Nanobody design against a Frigoribacterium LytR/CpsA/Psr C-terminal domain protein

This site asks a binder to handle several kinds of chemistry at once. Its strands expose basic, acidic and nonpolar side chains, and a neighboring loop offers both hydrophobic surface and backbone hydrogen-bonding groups. Burying a polar group costs it the company of water, so charge, shape and packing must be reconciled. The target is a LytR/CpsA/Psr regulator C-terminal domain-containing protein from an unclassified Frigoribacterium, and the sequence may cover just one domain.

Target: MASTFGLSACSRDTFEERFASQLLIASDIGLDDSDSVAAVSGTGGGPTPTTLKYFLEGTDVGEEVAQGLTDAGFTADDSLNQVWEREKGGLHQLVVLTPYSSDESFAIERGTSDERYVASDDGIRVTIA

Starting nanobody: QVQLVESGGGLVQAGGSLRLSCAASGRTSSLLTMGWFRQAPGKEREFVAAILWTGGRTYYADSVKGRFTISRDNAKNTVYLQMNSLKPEDTAVYYCAADDTVWYEGFEFEVAYWGQGTQVTVSS

Computed backbone of the complex, before any changes:
Amino acid sequence: MASTFGLSACSRDTFEERFASQLLIASDIGLDDSDSVAAVSGTGGGPTPTTLKYFLEGTDVGEEVAQGLTDAGFTADDSLNQVWEREKGGLHQLVVLTPYSSDESFAIERGTSDERYVASDDGIRVTIA
Amino acid sequence: QVQLVESGGGLVQAGGSLRLSCAASGRTSSLLTMGWFRQAPGKEREFVAAILWTGGRTYYADSVKGRFTISRDNAKNTVYLQMNSLKPEDTAVYYCAADDTVWYEGFEFEVAYWGQGTQVTVSS
């Protein structure tokens, strides 16, 4: 039996509400329309939902993602421009950018170890919390 | 697979300090969050502290804020929990936890990887 946790004692949204919020954020920052997306994980294929992640490959994906985040009203929280946050509709929203290199591999779905994205180029993992 | 190994637990008098360590090994390159939970006898496991591997952002449960500090050493794939001003209420098994997703305020989450736990006992 999987246990769920929260970082604070405040009321918590359901998984369905969280996933809906993540999809809206992905749309707001332009990931739905991006030709740079090589893989997406966390779309609900496994037994337990997790954060939504987009894997973008290409030379200019960092600039593309940063522009999308800026246009959607996010601001960078750190000196490396990797943690981005926004207040919208009473929600504190967070997007984390993690660079990766070609040949790194990542699980596509939590709970299945056999399905993996293997990077064919350097890229950015966009994690929508 | 990721394996987490805790160390540093023990017996300490109230007001004292301990430092816990958790070393991660295996497929660690995908990890985004590491942290600590604790479980006292007869109670449910509860969140203590977390740190994002990227950017170093930290989170604390209200009950430990100001007394505990989480930190990381990326070169050793290790996180630390510095526990100061310990109280008998802090007595518990402390578990290292890690995940390849971001743990975030406002939403519930599950934990992908757990350590075996290390006992902390604070005597009055």

All structures here are models, and every effect on binding is predicted rather than measured. Each variant carries one swap in the template, meaning the best design so far, and is compared with it. Numbering runs sequentially along each chain rather than following an antibody scheme.

Variant 1. Against the target, L52R is predicted to perform far worse than the template. Leu52, in the binder's CDR2, only grazes target Val96, and with arginine there the complex cannot be modeled reliably. A long, charged side chain probably fits poorly against this nonpolar spot, however little the leucine appears to contribute.

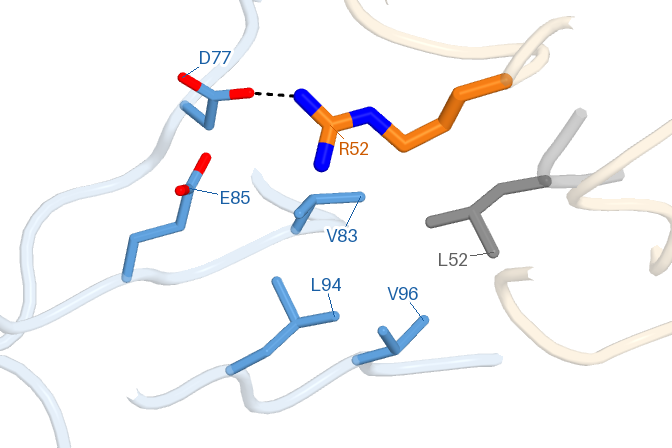
L52R near target Val83, Glu85, Leu94 and Val96, with the old side chain in gray, the new one in orange and target residues in blue. Only one of the repeated predictions is pictured each time, with dashes for its possible hydrogen bonds; a bond that most other predictions lack is treated as absent in the text.

Variant 2. The T101R swap seems to hurt predicted binding badly. Binder Thr101, in CDR3, rests against target Thr51, while the arginine variant has no dependable placement on the target. Added bulk is a plausible cause, as is positive charge brought near target Lys53 and Arg110.

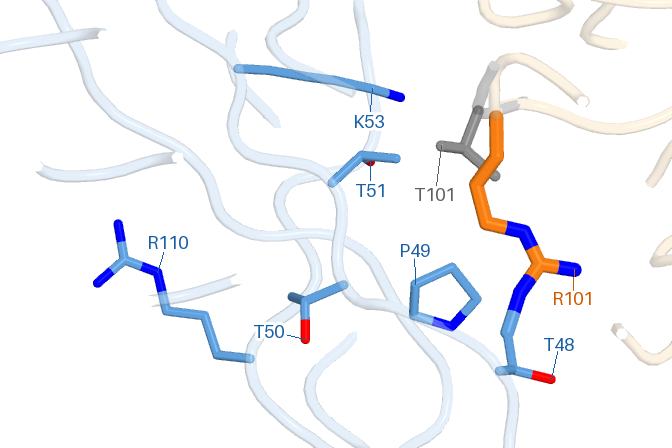
T101R with target Thr51, Lys53 and Arg110.

Variant 3. Introducing D100I gives much looser predicted binding. Asp100, in the binder's CDR3, hydrogen-bonds through its backbone to target Lys53, and the isoleucine variant yields no trustworthy complex. A side-chain swap need not break a backbone bond, so that contact alone is no explanation. Removing negative charge near target Lys53 and Arg110 may matter, or the branched side chain may disturb the loop.

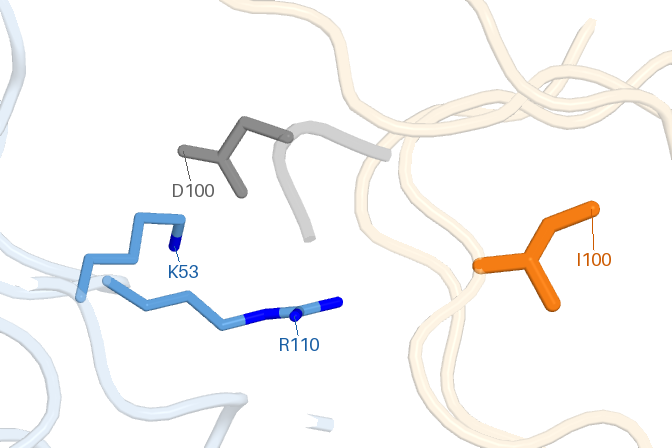
D100I laid onto the earlier design's pose, with target Lys53 and Arg110.

Variant 4. With D99T in place, the target is predicted to be engaged less well than by the template. Binder Asp99, also in CDR3, forms a salt bridge with target Arg110. The variant's binding geometry is uncertain, but neutral threonine cannot supply that charge pairing, which likely accounts for the decline.

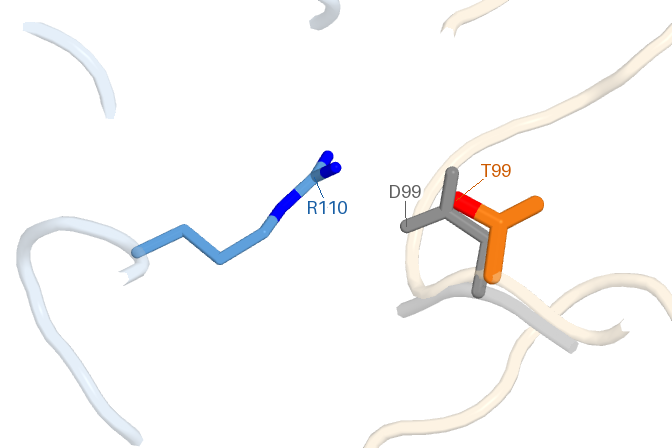
D99T with target Arg110.

Variant 5. The V102G variant's predicted grip is far looser than the template's. Val102, in the binder's CDR3, lies against target Val96 and Ala129, and with glycine no convincing arrangement emerges. Glycine removes the nonpolar side chain and frees the backbone, so it may both leave a gap and slacken the loop.

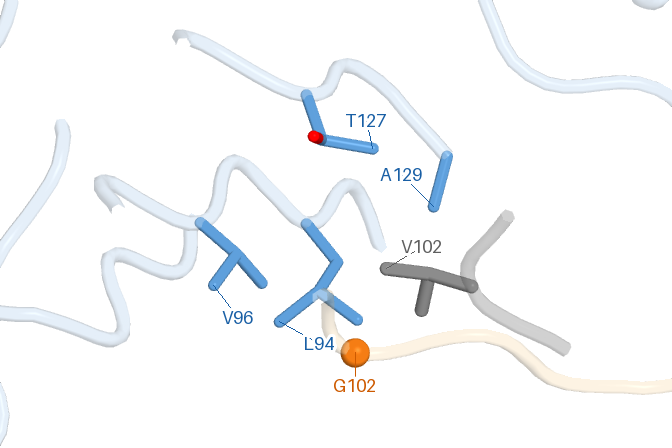
V102G with target Leu94, Val96, Thr127 and Ala129.

Variant 6. L32E is predicted to perform far better than the template. Leu32, in the binder's CDR1, leans on target Arg125 and Thr127 without answering their polar groups. Glutamate forms salt bridges with target Lys53 and Arg125, hydrogen-bonds to Thr127, and packs against Lys53 and Thr127. This match of charge and polarity probably drives the gain.

The surrounding contacts shift too. Binder Ser29 now meets target Phe106 and hydrogen-bonds to the backbone of Ser105, while binder Ser30 moves its backbone hydrogen bond from target Arg125 to Lys53. Binder Val102 loses its packing with target Val96. L32E is carried forward in the new template.

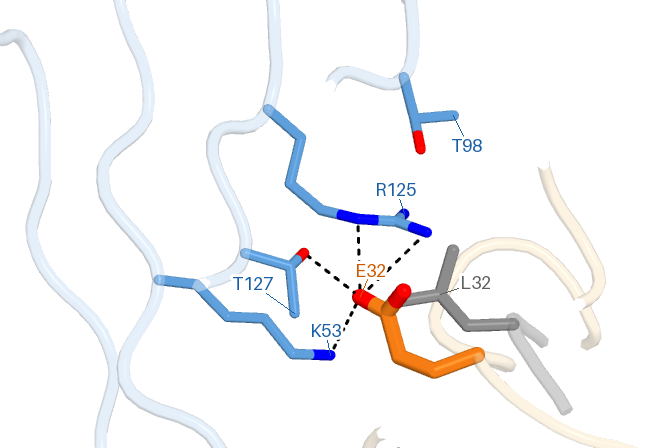
L32E with target Lys53, Thr98, Arg125 and Thr127.

Variant 7. The E110D swap seems to do little to predicted binding. Binder Glu110, in CDR3, lies along target Ala2, Thr4 and Thr48. The shorter aspartate instead touches target Pro49 and forms a salt bridge with target Arg110. Meanwhile, binder framework residue Phe37 loses contact with target Phe5, as do binder Phe47 and Tyr59 with target Leu7. The new charge pair and the lost packing may cancel, and the template keeps glutamate.

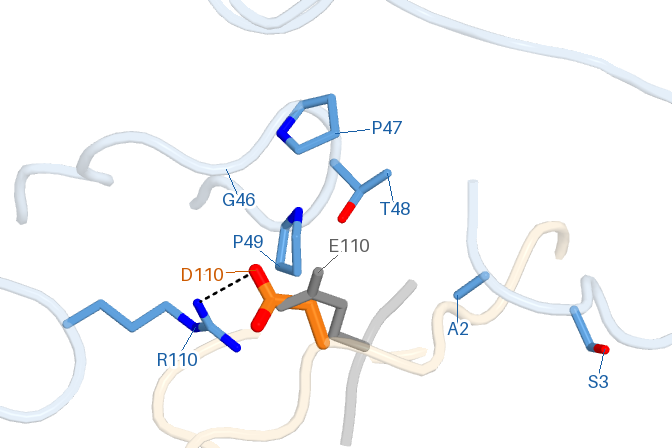
E110D with target Ala2, Thr48, Pro49 and Arg110.

Variant 8. Introducing G55R leads to much looser modeled binding. Gly55, in the binder's CDR2, sits at the fringe of target Asp78, Gln82 and Val83. Arginine packs against Gln82 but finds no salt bridge with the nearby aspartate. Binder Thr54 loses its packing on target Val96 and its hydrogen bond to Thr98, and binder Val102 loses a backbone hydrogen bond to target Thr51. Making room for a side chain appears to dislodge more useful contacts.

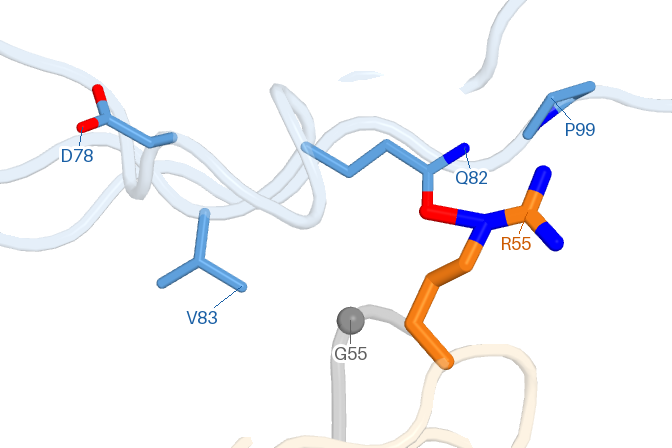
G55R with target Asp78, Gln82 and Val83.

Variant 9. With V102S in place, the target is expected to be engaged far less well. In the current template, binder Val102 packs against target Ala129 and makes backbone hydrogen bonds to target Arg18 and Thr51. The serine variant cannot be positioned with any assurance. Serine is less flexible than glycine yet also fares badly, suggesting that valine's branched, nonpolar bulk is what matters.

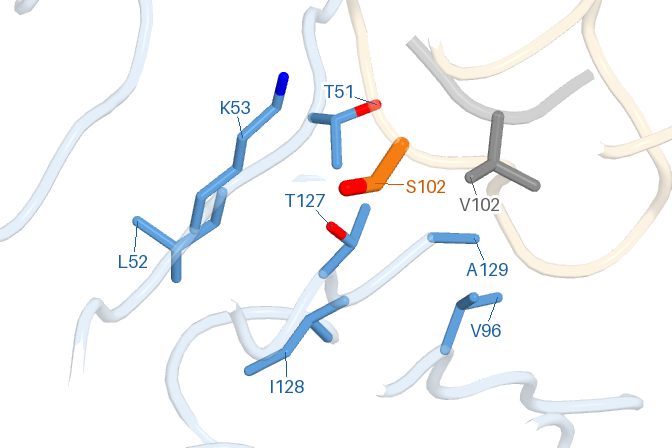
V102S laid onto the earlier design's pose, with target Thr51, Val96, Thr127 and Ala129.

Variant 10. The E32Y variant's computed grip is far looser than the template's. The swap removes the binder carboxylate that pairs with target Lys53 and Arg125 and hydrogen-bonds to Thr127, and no reliable complex results. Tyrosine can hydrogen-bond, but it is bulky and uncharged. Both leucine and tyrosine trail glutamate by a wide margin, which points to negative charge as the useful feature.

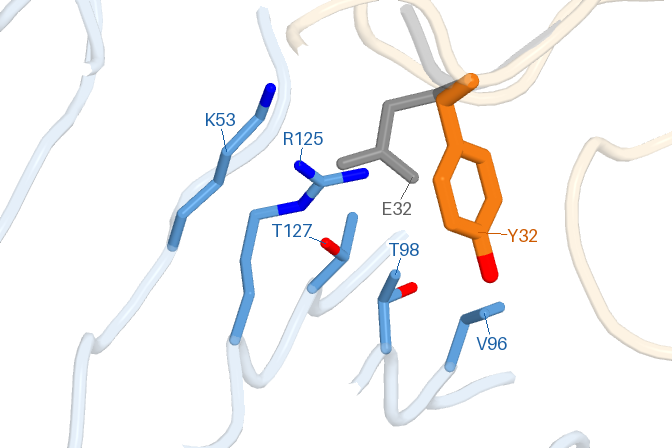
E32Y laid onto the earlier design's pose, with target Lys53, Arg125 and Thr127.

Variant 11. Against the target, L52I is predicted to perform on par with the template. Leucine and isoleucine at this binder position both just brush target Leu94 and Val96. Set beside the arginine result, this suggests that a nonpolar residue of similar size suffices, whatever its branching. Leucine stays.

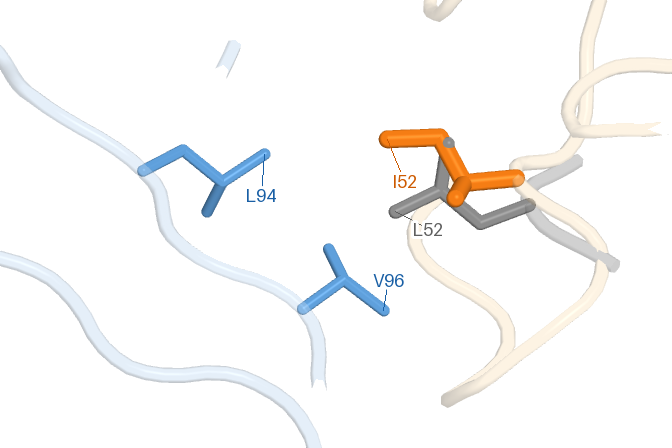
L52I with target Leu94 and Val96.

Variant 12. The F109Y swap seems to leave predicted binding about where it was. Phe109, in the binder's CDR3, forms a backbone-to-backbone hydrogen bond with target Phe5 and packs along Phe5, Gly6 and Leu7. Tyrosine keeps the bond and the Phe5 packing, trading the rest for target Arg18. Target Phe5 gains binder Phe47 as a partner but loses binder Trp114, and binder Glu110 leaves target Thr48. The preserved ring and backbone pairing may explain the tolerance. The swap is not adopted.

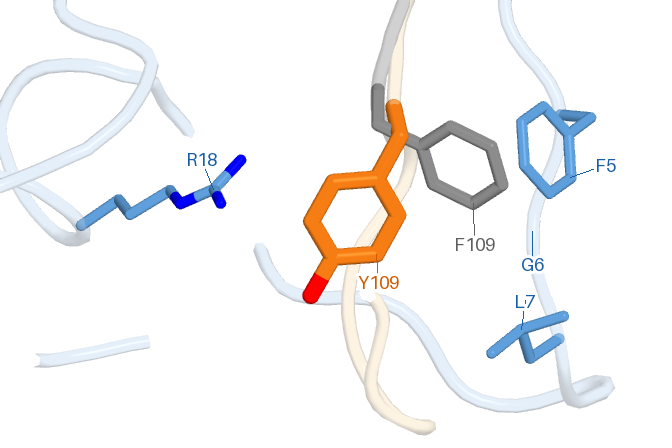
F109Y with target Phe5, Gly6, Leu7 and Arg18.

Variant 13. Introducing S30D gives tighter predicted binding. Ser30, in the binder's CDR1, hydrogen-bonds through its backbone to target Lys53. Aspartate retains that bond and adds a salt bridge with target Arg116, a hydrogen bond to the backbone of Ala107 and packing against Phe106. Elsewhere, binder Glu110 gains contact with target Pro49, and binder Val102 loses its backbone bond to target Thr51. The likely benefit is that a short acid answers another basic residue while preserving the existing anchor. S30D joins L32E in the template.

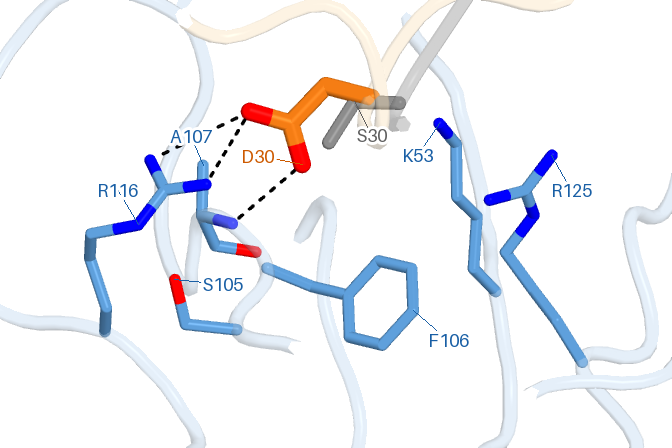
S30D with target Lys53, Phe106, Ala107 and Arg116.

Variant 14. With T54Y in place, the target is predicted to be engaged less well than by the template. Thr54, in the binder's CDR2, nestles against target Gln82, Val96 and Thr98 and hydrogen-bonds to Thr98. Of these, tyrosine keeps only the Thr98 packing, and binder Asp30 also slips off target Phe106. The ring probably holds its hydroxyl too far out to replace threonine's.

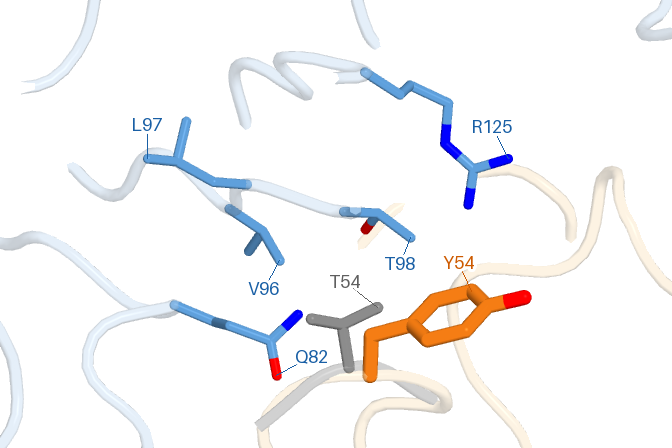
T54Y with target Gln82, Val96 and Thr98.

Variant 15. The E108S variant's modeled grip is about the same as the template's. Binder Glu108, in CDR3, by now only skims target Thr4, Phe5, Arg18 and Pro49. Serine makes a backbone hydrogen bond to Arg18, while binder Asp30 again loses its contact with target Phe106. This acid has no salt bridge to give up, which may be why it is dispensable. The template is unchanged.

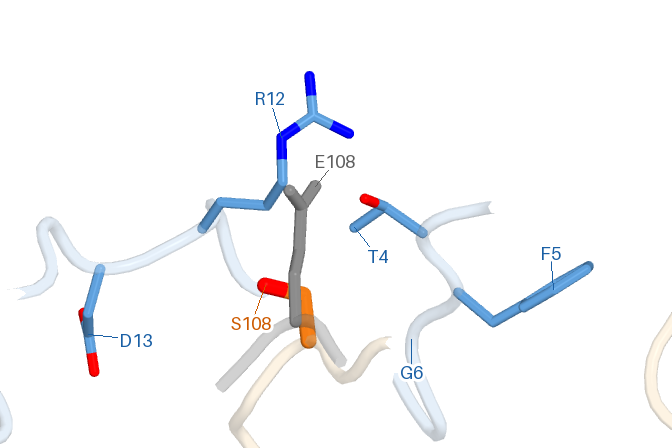
E108S with target Thr4, Phe5 and Arg12.

Variant 16. T54L is predicted to perform worse than the template. Leucine at this binder position keeps packing against target Gln82 and Thr98 but loses the Val96 contact and the Thr98 hydrogen bond. Tyrosine loses these too, so threonine's compact shape and hydroxyl appear to suit the spot. Binder Asp30 also leaves target Phe106, but that happens without penalty in E108S and is unlikely to be the main cause.

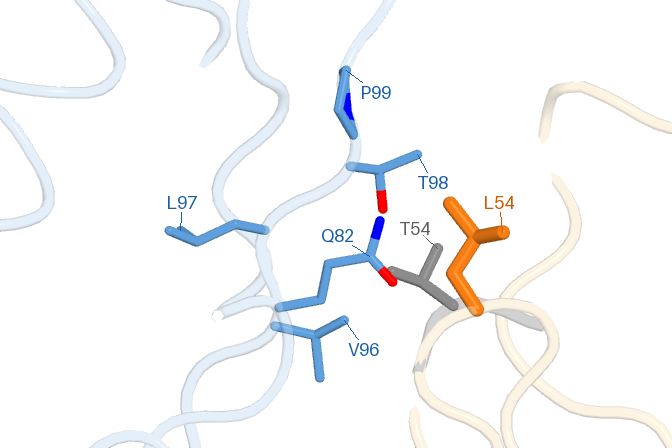
T54L with target Gln82, Val96 and Thr98.

Variant 17. The G55E swap seems to hurt predicted binding. Binder Gly55 lightly borders target Asp78, Gln82 and Val83, and glutamate makes only glancing contact with Leu80 and Gln82. Binder Thr54 loses its packing on target Gln82 and Val96, and binder Asp30 loses target Phe106. Since side chains of either charge unsettle Thr54, limited space or a need for glycine's backbone flexibility is a likelier explanation than charge.

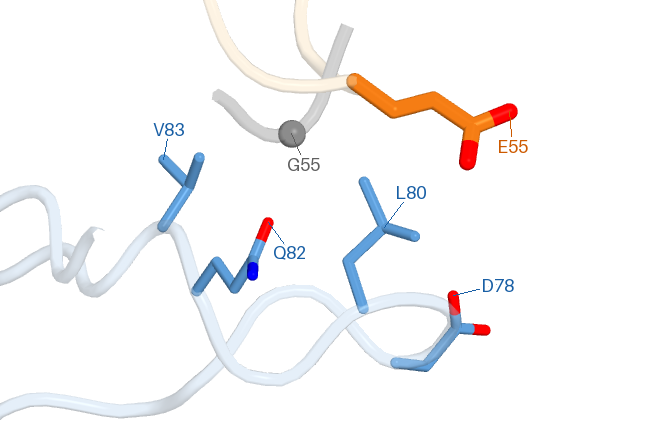
G55E with target Asp78, Leu80, Gln82 and Val83.

The best design overall is variant 13, which carries S30D and L32E. It has a confidently modeled interface and is predicted to bind far better than the starting nanobody.

Final nanobody: QVQLVESGGGLVQAGGSLRLSCAASGRTSDLETMGWFRQAPGKEREFVAAILWTGGRTYYADSVKGRFTISRDNAKNTVYLQMNSLKPEDTAVYYCAADDTVWYEGFEFEVAYWGQGTQVTVSS

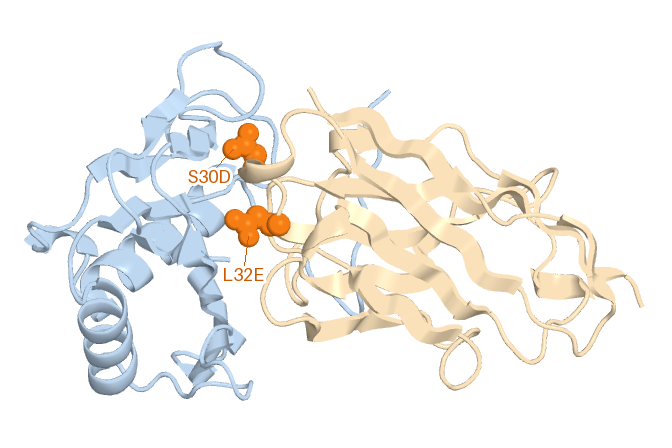
The whole final complex, with the target in pale blue, the binder in pale orange and the side chains that differ from the start as orange spheres.

Above all, the predictions favor acidic side chains placed to reach the target's basic residues. Binder Glu32 pairs with target Lys53 and Arg125, and binder Asp30 with target Arg116. Binder Asp99 and Asp100 both pair with target Arg110 in the final model. Placement matters, since the loosely engaged acid at binder position 108 can be replaced and adding one at 55 is unfavorable.

Around these charges, the models favor a close fit from modest side chains in the binder: valine at 102 against target Thr127 and Ala129, threonine at 101 against target Thr51, threonine at 54 hydrogen-bonded to target Thr98, leucine or isoleucine at 52, and glycine at 55. Either phenylalanine or tyrosine serves at binder position 109, against target Phe5. The final model also has framework aromatics covering target Phe5 and Leu7, binder Tyr104 against target His92 and Leu94, and binder Arg57 paired with target Asp77 and Glu85, though no swap tests those binder residues.

The predictions argue against arginine at binder positions 52, 55 and 101, larger residues at 54, shrinking Val102, and giving up the acids that face the target's lysine and arginines.